Mutating a nanobody against a bacterial cation transport regulator

The binder covers a mostly helical surface of its target, a bacterial cation transport regulator. At the centre lies a nonpolar patch built around a tryptophan and a valine. Acidic residues cluster on one side, and lysines stand on the other.

Target sequence: MPYKTIKDLPEGVQHVLPHHAQEIYRAAYNNAHSQYFKKDTRRDPEDSLEEICHRVAWGAVKVVYRKNAQGKWVEK

Starting nanobody (VHH): EVQLVESGGGVVQPGGSLRLSCVASRIDVRRSMMAWYRQTPGNQRDWLATILPDGDTFYADSVKGRFTVSRDNAKNTVYLQMNSLRPEDTALYYCRDDIRDYWGQGTLVTVSS

Residues are numbered sequentially along each chain, without an antibody numbering scheme. All structures and binding outcomes here are predictions, with no experimental measurement behind them. Each mutant is made from and compared with the incumbent, the best design so far, which at first is the starting nanobody.

Problem: The binder's M33, in CDR1, rests against target P10, V13 and W58. Does the M33Y mutant show enhanced predicted affinity over the incumbent?

Solution: No, diminished. The mutant has no reliable modelled pose. A rigid aromatic ring may fit poorly where flexible methionine can adapt to its neighbours.

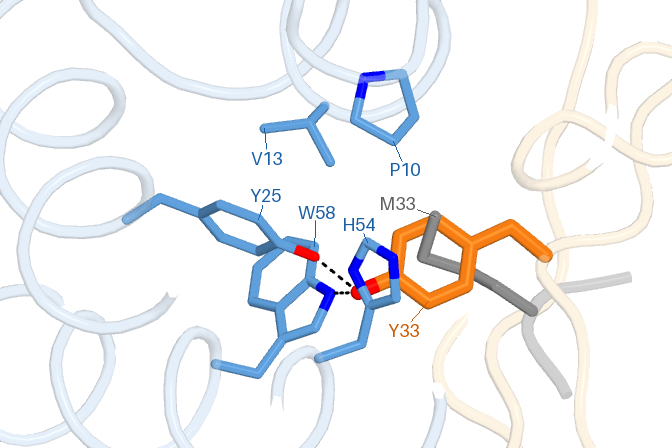
M33Y near target P10, V13, H54 and W58, with the old side chain gray, the new one orange and target residues blue. Dashes in these pictures mark polar contacts in a single prediction; the discussion ignores those that don't recur across predictions.

Problem: The binder's D56, in CDR2, forms a salt bridge with target K62. Is D56N predicted to weaken the interaction?

Solution: Yes, greatly, and no convincing pose emerges. Asparagine keeps the shape of aspartate but drops its charge, so this design may depend on the attraction to lysine, with nothing to make up for its loss.

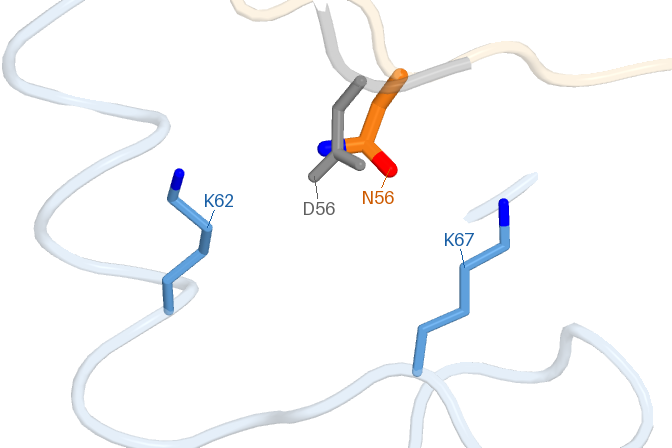
D56N beside target K62 and K67.

Problem: In the binder's CDR3, I99 lies against target E50, E51 and H54, while R100 forms a salt bridge with E51. Explain what I99T/R100H does to predicted binding.

Solution: It enhances binding, and this mutant becomes the incumbent. T99 keeps the same neighbours, and H100 hydrogen-bonds to target E51. Elsewhere, binder M33 trades target V13 for H54 and binder D98 meets P10, while the salt bridges from binder D56 to K62 and binder R96 to E11 disappear. Compact polar side chains may suit this acidic region, though the credit belongs to the pair.

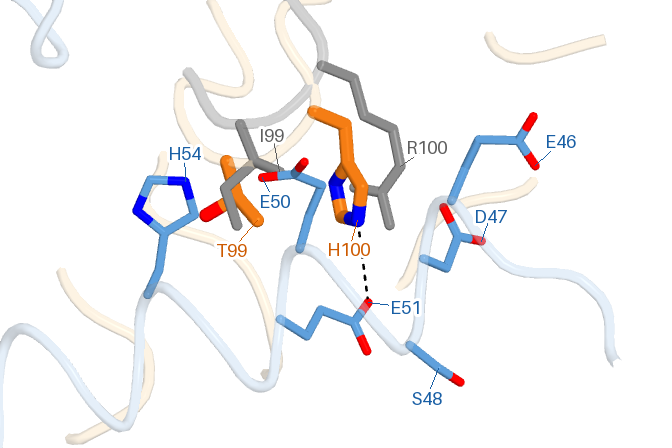
I99T/R100H among target E46, D47, S48, E50, E51 and H54.

Problem: The binder's F58, in CDR2, contacts target V16, W58, K67 and W73. You are deciding whether to order F58R. Is it expected to bind better or worse than the incumbent?

Solution: Much worse. Arginine still touches target V16 and W73, but loses W58 and brings a positive charge close to K67. Repulsion and poorer nonpolar packing probably both contribute.

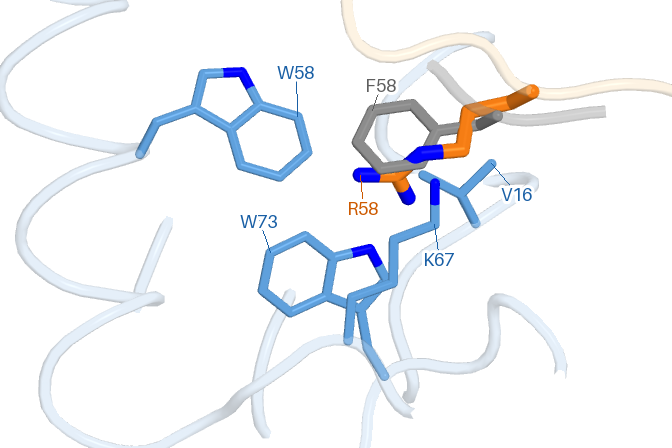
F58R with target V16, W58, K67 and W73.

Problem: In the incumbent, binder D56 pairs with target K67, and binder T99 sits against E50 and its neighbours E51 and H54. Does D56G/T99F show enhanced predicted affinity?

Solution: No, sharply diminished, with no dependable pose. Glycine removes a charged side chain and phenylalanine adds bulk among polar residues. Either could be responsible.

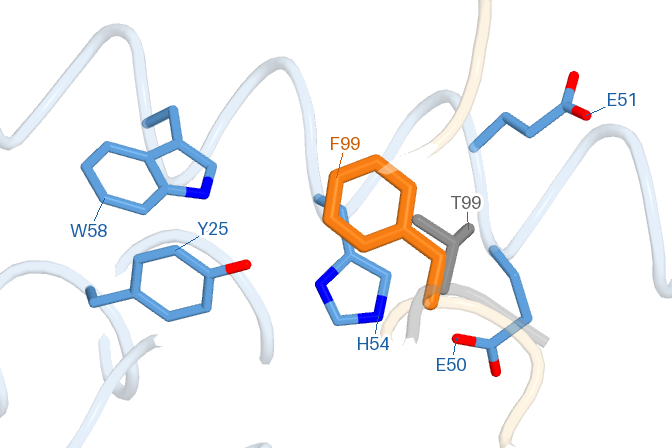
The T99F mutation near target E50, E51, H54 and W58.

Problem: The binder's T99 touches target E50, E51 and H54. Does T99V weaken the modelled interaction?

Solution: Yes, it weakens it. Valine touches the same residues, so the contacts do not explain the loss. It is nearly threonine's shape, which suggests that a hydroxyl suits these polar surroundings better than a methyl group.

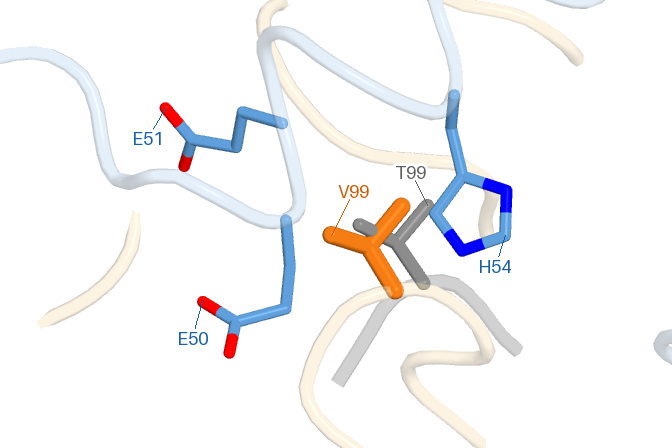
T99V against target E50, E51 and H54.

Problem: In CDR3, binder D98 touches target P10, and binder H100 hydrogen-bonds to E51. Explain what D98S/H100D does to predicted binding.

Solution: It severely impairs binding, and the mutant cannot be placed with confidence. An aspartate at position 100 would face the target's acidic cluster, making repulsion plausible, but this mutant alone cannot separate the two mutations.

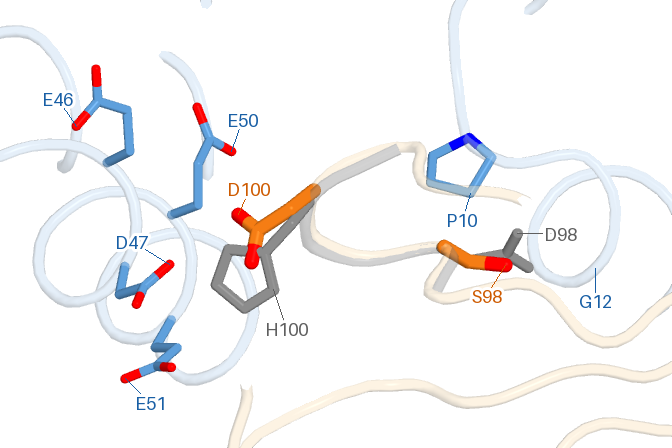
D98S/H100D laid onto the earlier design's pose, with target P10, E46, D47, E50 and E51.

Problem: The binder's D54, in CDR2, forms a salt bridge with target K62. Before you order D54Y, is it expected to bind better or worse than the incumbent?

Solution: Far worse, and no trustworthy pose is found. Tyrosine cannot supply the negative charge that complements the lysine, and its ring may also crowd the loop.

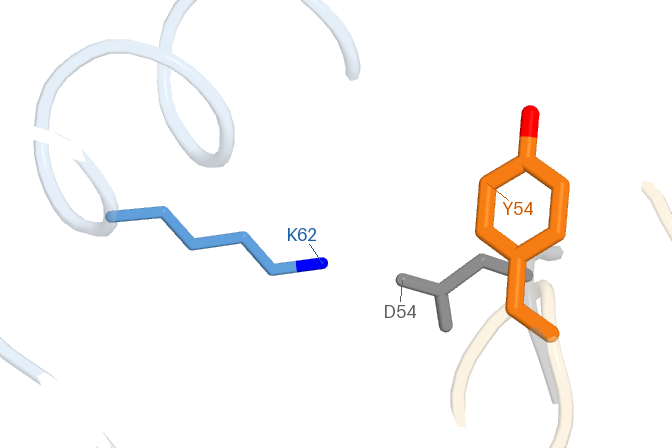
D54Y beside target K62.

Problem: The binder's D98 lies against target P10. Does D98S on its own show enhanced predicted affinity over the incumbent?

Solution: No, comparable, so the incumbent stays. Serine only grazes target P10 and H54. Binder M33 loses P10, while binder Y37 gains a hydrogen bond and R96 a salt bridge to target E11. Since D98S alone is tolerated, H100D is the likely cause of the drop in D98S/H100D.

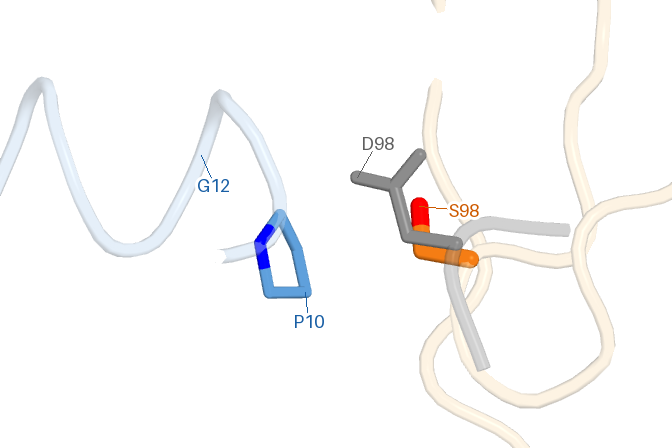
D98S near target P10 and G12.

Problem: The ring of binder F58 sits among target V16, W58, K67 and W73. Is F58M predicted to weaken the interaction?

Solution: No, the interaction tightens greatly, and F58M joins the incumbent. Methionine keeps target V16 and W58, gives up K67 and W73, and reaches G12. Binder M33 loses target W58, and binder D98 loses P10. A slimmer nonpolar side chain may settle better than a ring against the helix, where glycine allows a close approach.

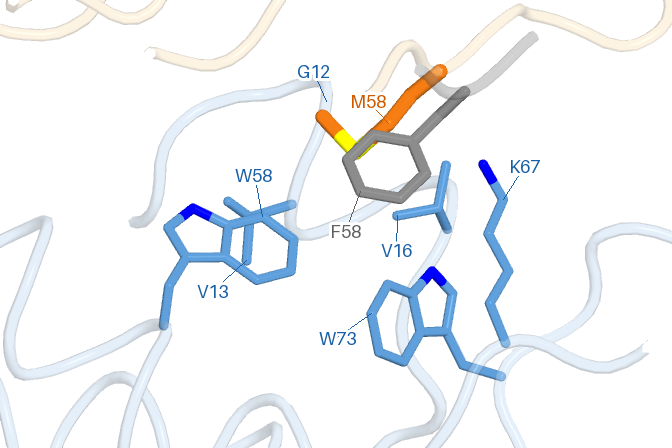
F58M with target G12, V16, W58, K67 and W73.

Problem: The binder's M58 now contacts target G12, V16 and W58. Explain what M58L does to predicted binding.

Solution: It enhances binding further, and the incumbent takes on L58. Leucine holds those contacts and adds target W73, while binder D56 regains its salt bridge to K62. The branched side chain probably fills the patch more completely, with less flexibility to lose on binding.

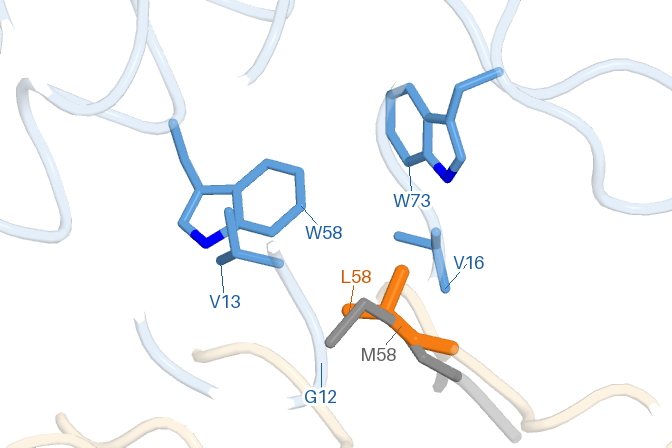
M58L among target G12, V16, W58 and W73.

Problem: Binder M33 touches target P10 and H54, and binder L58 touches target G12, V16, W58 and W73. Suppose you could order M33T/L58Y. Is it expected to bind better or worse than the incumbent?

Solution: Much worse, with no credible pose. Threonine shortens the reach of position 33, and tyrosine returns a ring to position 58, now with a hydroxyl. Both could spoil the packing, and their effects cannot be told apart.

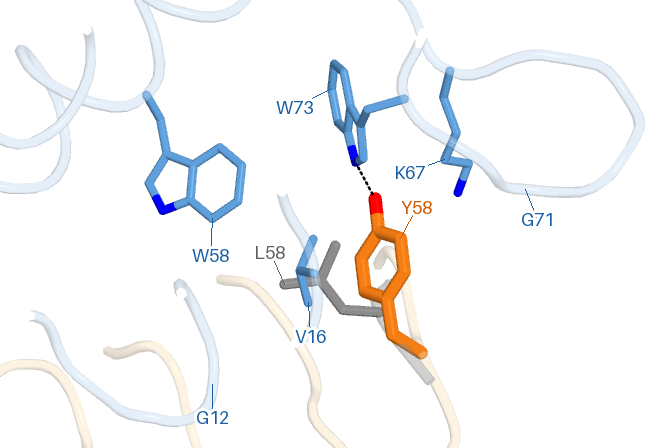
The L58Y mutation with target G12, V16, W58, K67 and W73.

Problem: In the incumbent, binder T99 rests on target E50 and E51. Does T99G show enhanced predicted affinity?

Solution: No, greatly diminished. Glycine makes only glancing contact with target E50 and H54. Binder H100 picks up E50 but loses its hydrogen bond to E51, and binder R31 loses contact with E51 too. Removing the side chain probably leaves a gap and loosens CDR3.

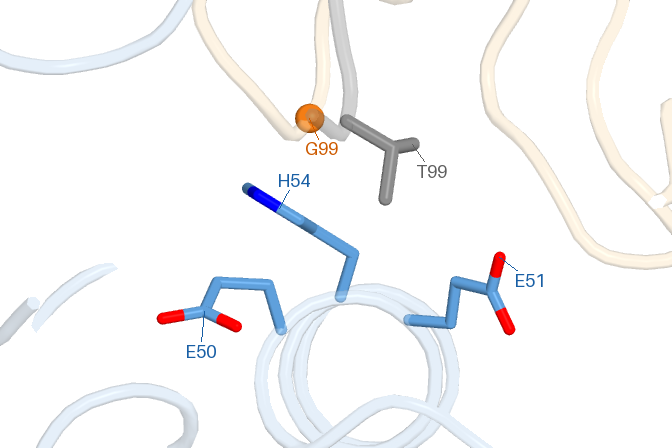
T99G near target E50, E51 and H54.

Problem: The binder's T99 faces the acidic target residues E50 and E51. Does T99R weaken the modelled interaction?

Solution: Yes, severely. Arginine does form a salt bridge with target E50, and it reaches M1, Y3 and Y29. Binder R31 gains a salt bridge to E51, and binder P53 meets target R55. However, binder D56 loses K67, L58 loses W73, and H100 loses its hydrogen bond to E51. The long side chain seems to shift the binder, costing more than the new contacts return.

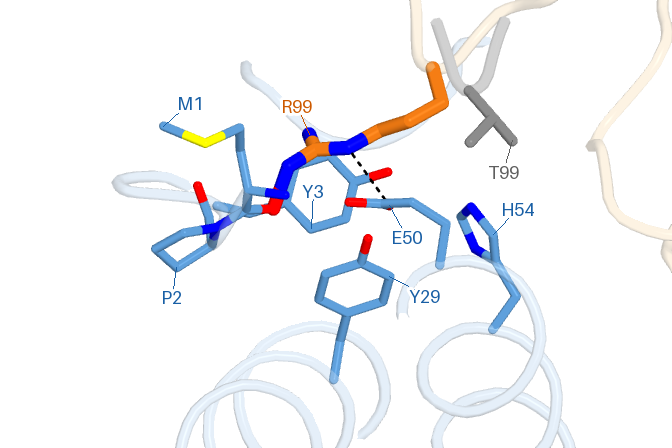
T99R with target M1, Y3, Y29 and E50, the old binder laid onto the new pose.

Problem: Binder R30, in CDR1, has no lasting contact with the target, while binder L52, in CDR2, leans on target W58. Explain what R30S/L52F does to predicted binding.

Solution: It leaves binding essentially unchanged, and the incumbent stays. S30 makes no lasting contact either, and F52 still leans on target W58. Binder D54 and D56 now hydrogen-bond to that tryptophan, but binder L58 loses touch with it and D56 loses K67. The gains and losses appear to cancel.

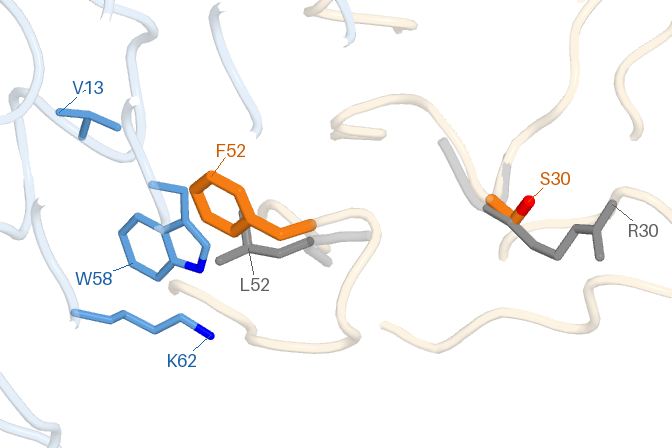
R30S/L52F, with target V13, W58 and K62.

Problem: Binder R31, in CDR1, forms salt bridges with target E46 and D47 and touches E51, while binder L52 contacts target W58. If you order R31Y/L52F, should you expect it to bind better or worse than the incumbent?

Solution: Neither, it is predicted to be about the same. Y31 keeps only target E51, F52 stays on W58, and CDR2 rearranges its contacts as in R30S/L52F. The salt bridges of R31 seem dispensable in this setting, perhaps because exposed charges are already well served by water.

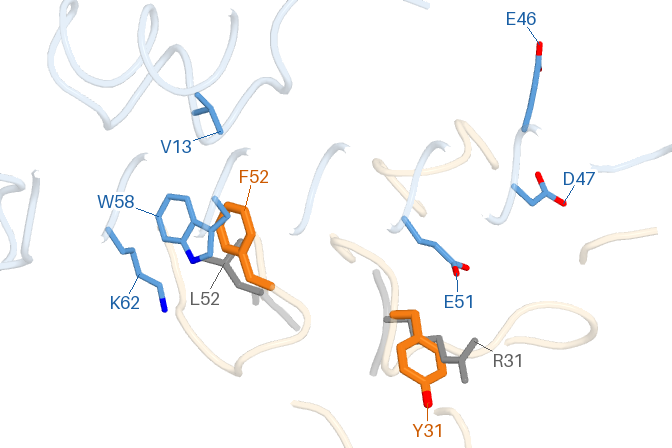
R31Y/L52F with target E46, D47, E51, W58 and K62.

Problem: Binder R31 engages target E46, D47 and E51, and binder Y59, in CDR2, only brushes V16. Does R31Y/Y59N show enhanced predicted affinity over the incumbent?

Solution: No, diminished. Y31 again keeps only target E51, and N59 brushes V16 and K67. The other contacts shift as in R31Y/L52F, so they do not explain the difference. Y59N is a suspect, since the tyrosine may support the binder's own fold, but neither mutation is tested alone.

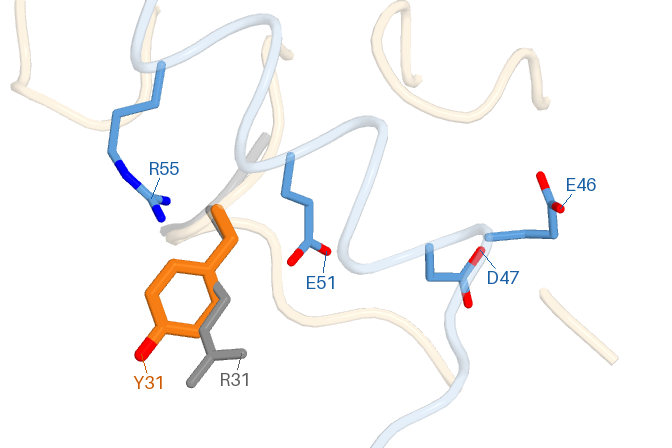
The R31Y mutation near target E46, D47, E51 and R55.

Problem: Binder L52 touches target W58, and binder D56 forms salt bridges with K62 and K67. Is L52M/D56Q predicted to weaken the interaction?

Solution: No, the interaction is essentially unaffected. M52 stays on target W58, and Q56 trades the salt bridges for contact with W58 and W73. Binder D54 gains a hydrogen bond to target W58, while binder L58 loses that residue. Glutamine's extra reach may offset the missing charge, although L52M and the improved incumbent could also explain the contrast with D56N.

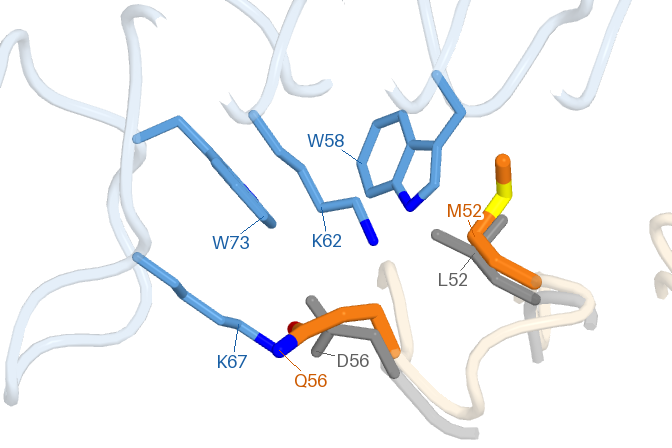
L52M/D56Q with target W58, K62, K67 and W73.

The best design overall is the incumbent established by M58L. It differs from the start by F58L/I99T/R100H, has a confidently modelled interface, and is predicted to bind far better.

Final sequence: EVQLVESGGGVVQPGGSLRLSCVASRIDVRRSMMAWYRQTPGNQRDWLATILPDGDTLYADSVKGRFTVSRDNAKNTVYLQMNSLRPEDTALYYCRDDTHDYWGQGTLVTVSS

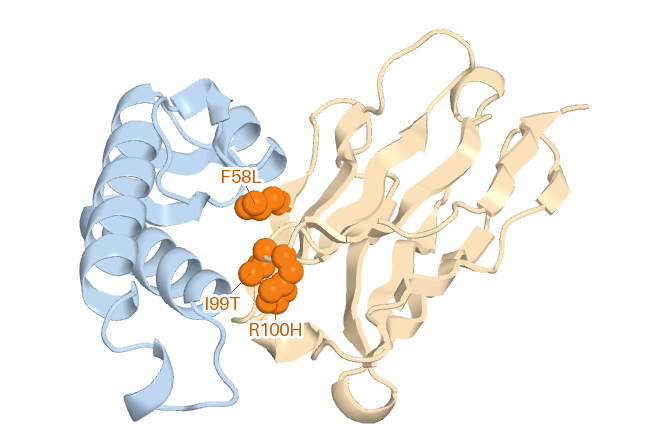
The whole final complex, with the target pale blue, the binder pale orange and the side chains that differ from the start as orange spheres.

On the target's nonpolar patch of G12, V16, W58 and W73, the predictions favor a medium-sized nonpolar side chain at binder position 58. Leucine does best, followed by methionine, while phenylalanine trails and arginine does poorly. Around it, the model keeps framework W47 against target E11, G12, H15 and V16, framework Y37 against E11, and binder M33 against P10 and H54. Tyrosine at 33 is disfavored, whereas position 52 accepts leucine, methionine or phenylalanine in the combinations tried.

At the acidic cluster, the predictions favor small, polar threonine at binder position 99, paired with histidine at 100, which in the final model hydrogen-bonds to target S48 and E51. They argue against glycine, valine or arginine at 99, and probably against an acid at 100. Positions 30, 31 and 98 appear more forgiving.

Facing target K62 and K67, the predictions favor keeping aspartate at binder positions 54 and 56, beside the backbone hydrogen bond from binder T57 to K67. Tyrosine at 54 and asparagine at 56 are changes to avoid, although glutamine at 56 is tolerated alongside M52. Across this surface, a side chain that fits is expected to count for more than an added salt bridge.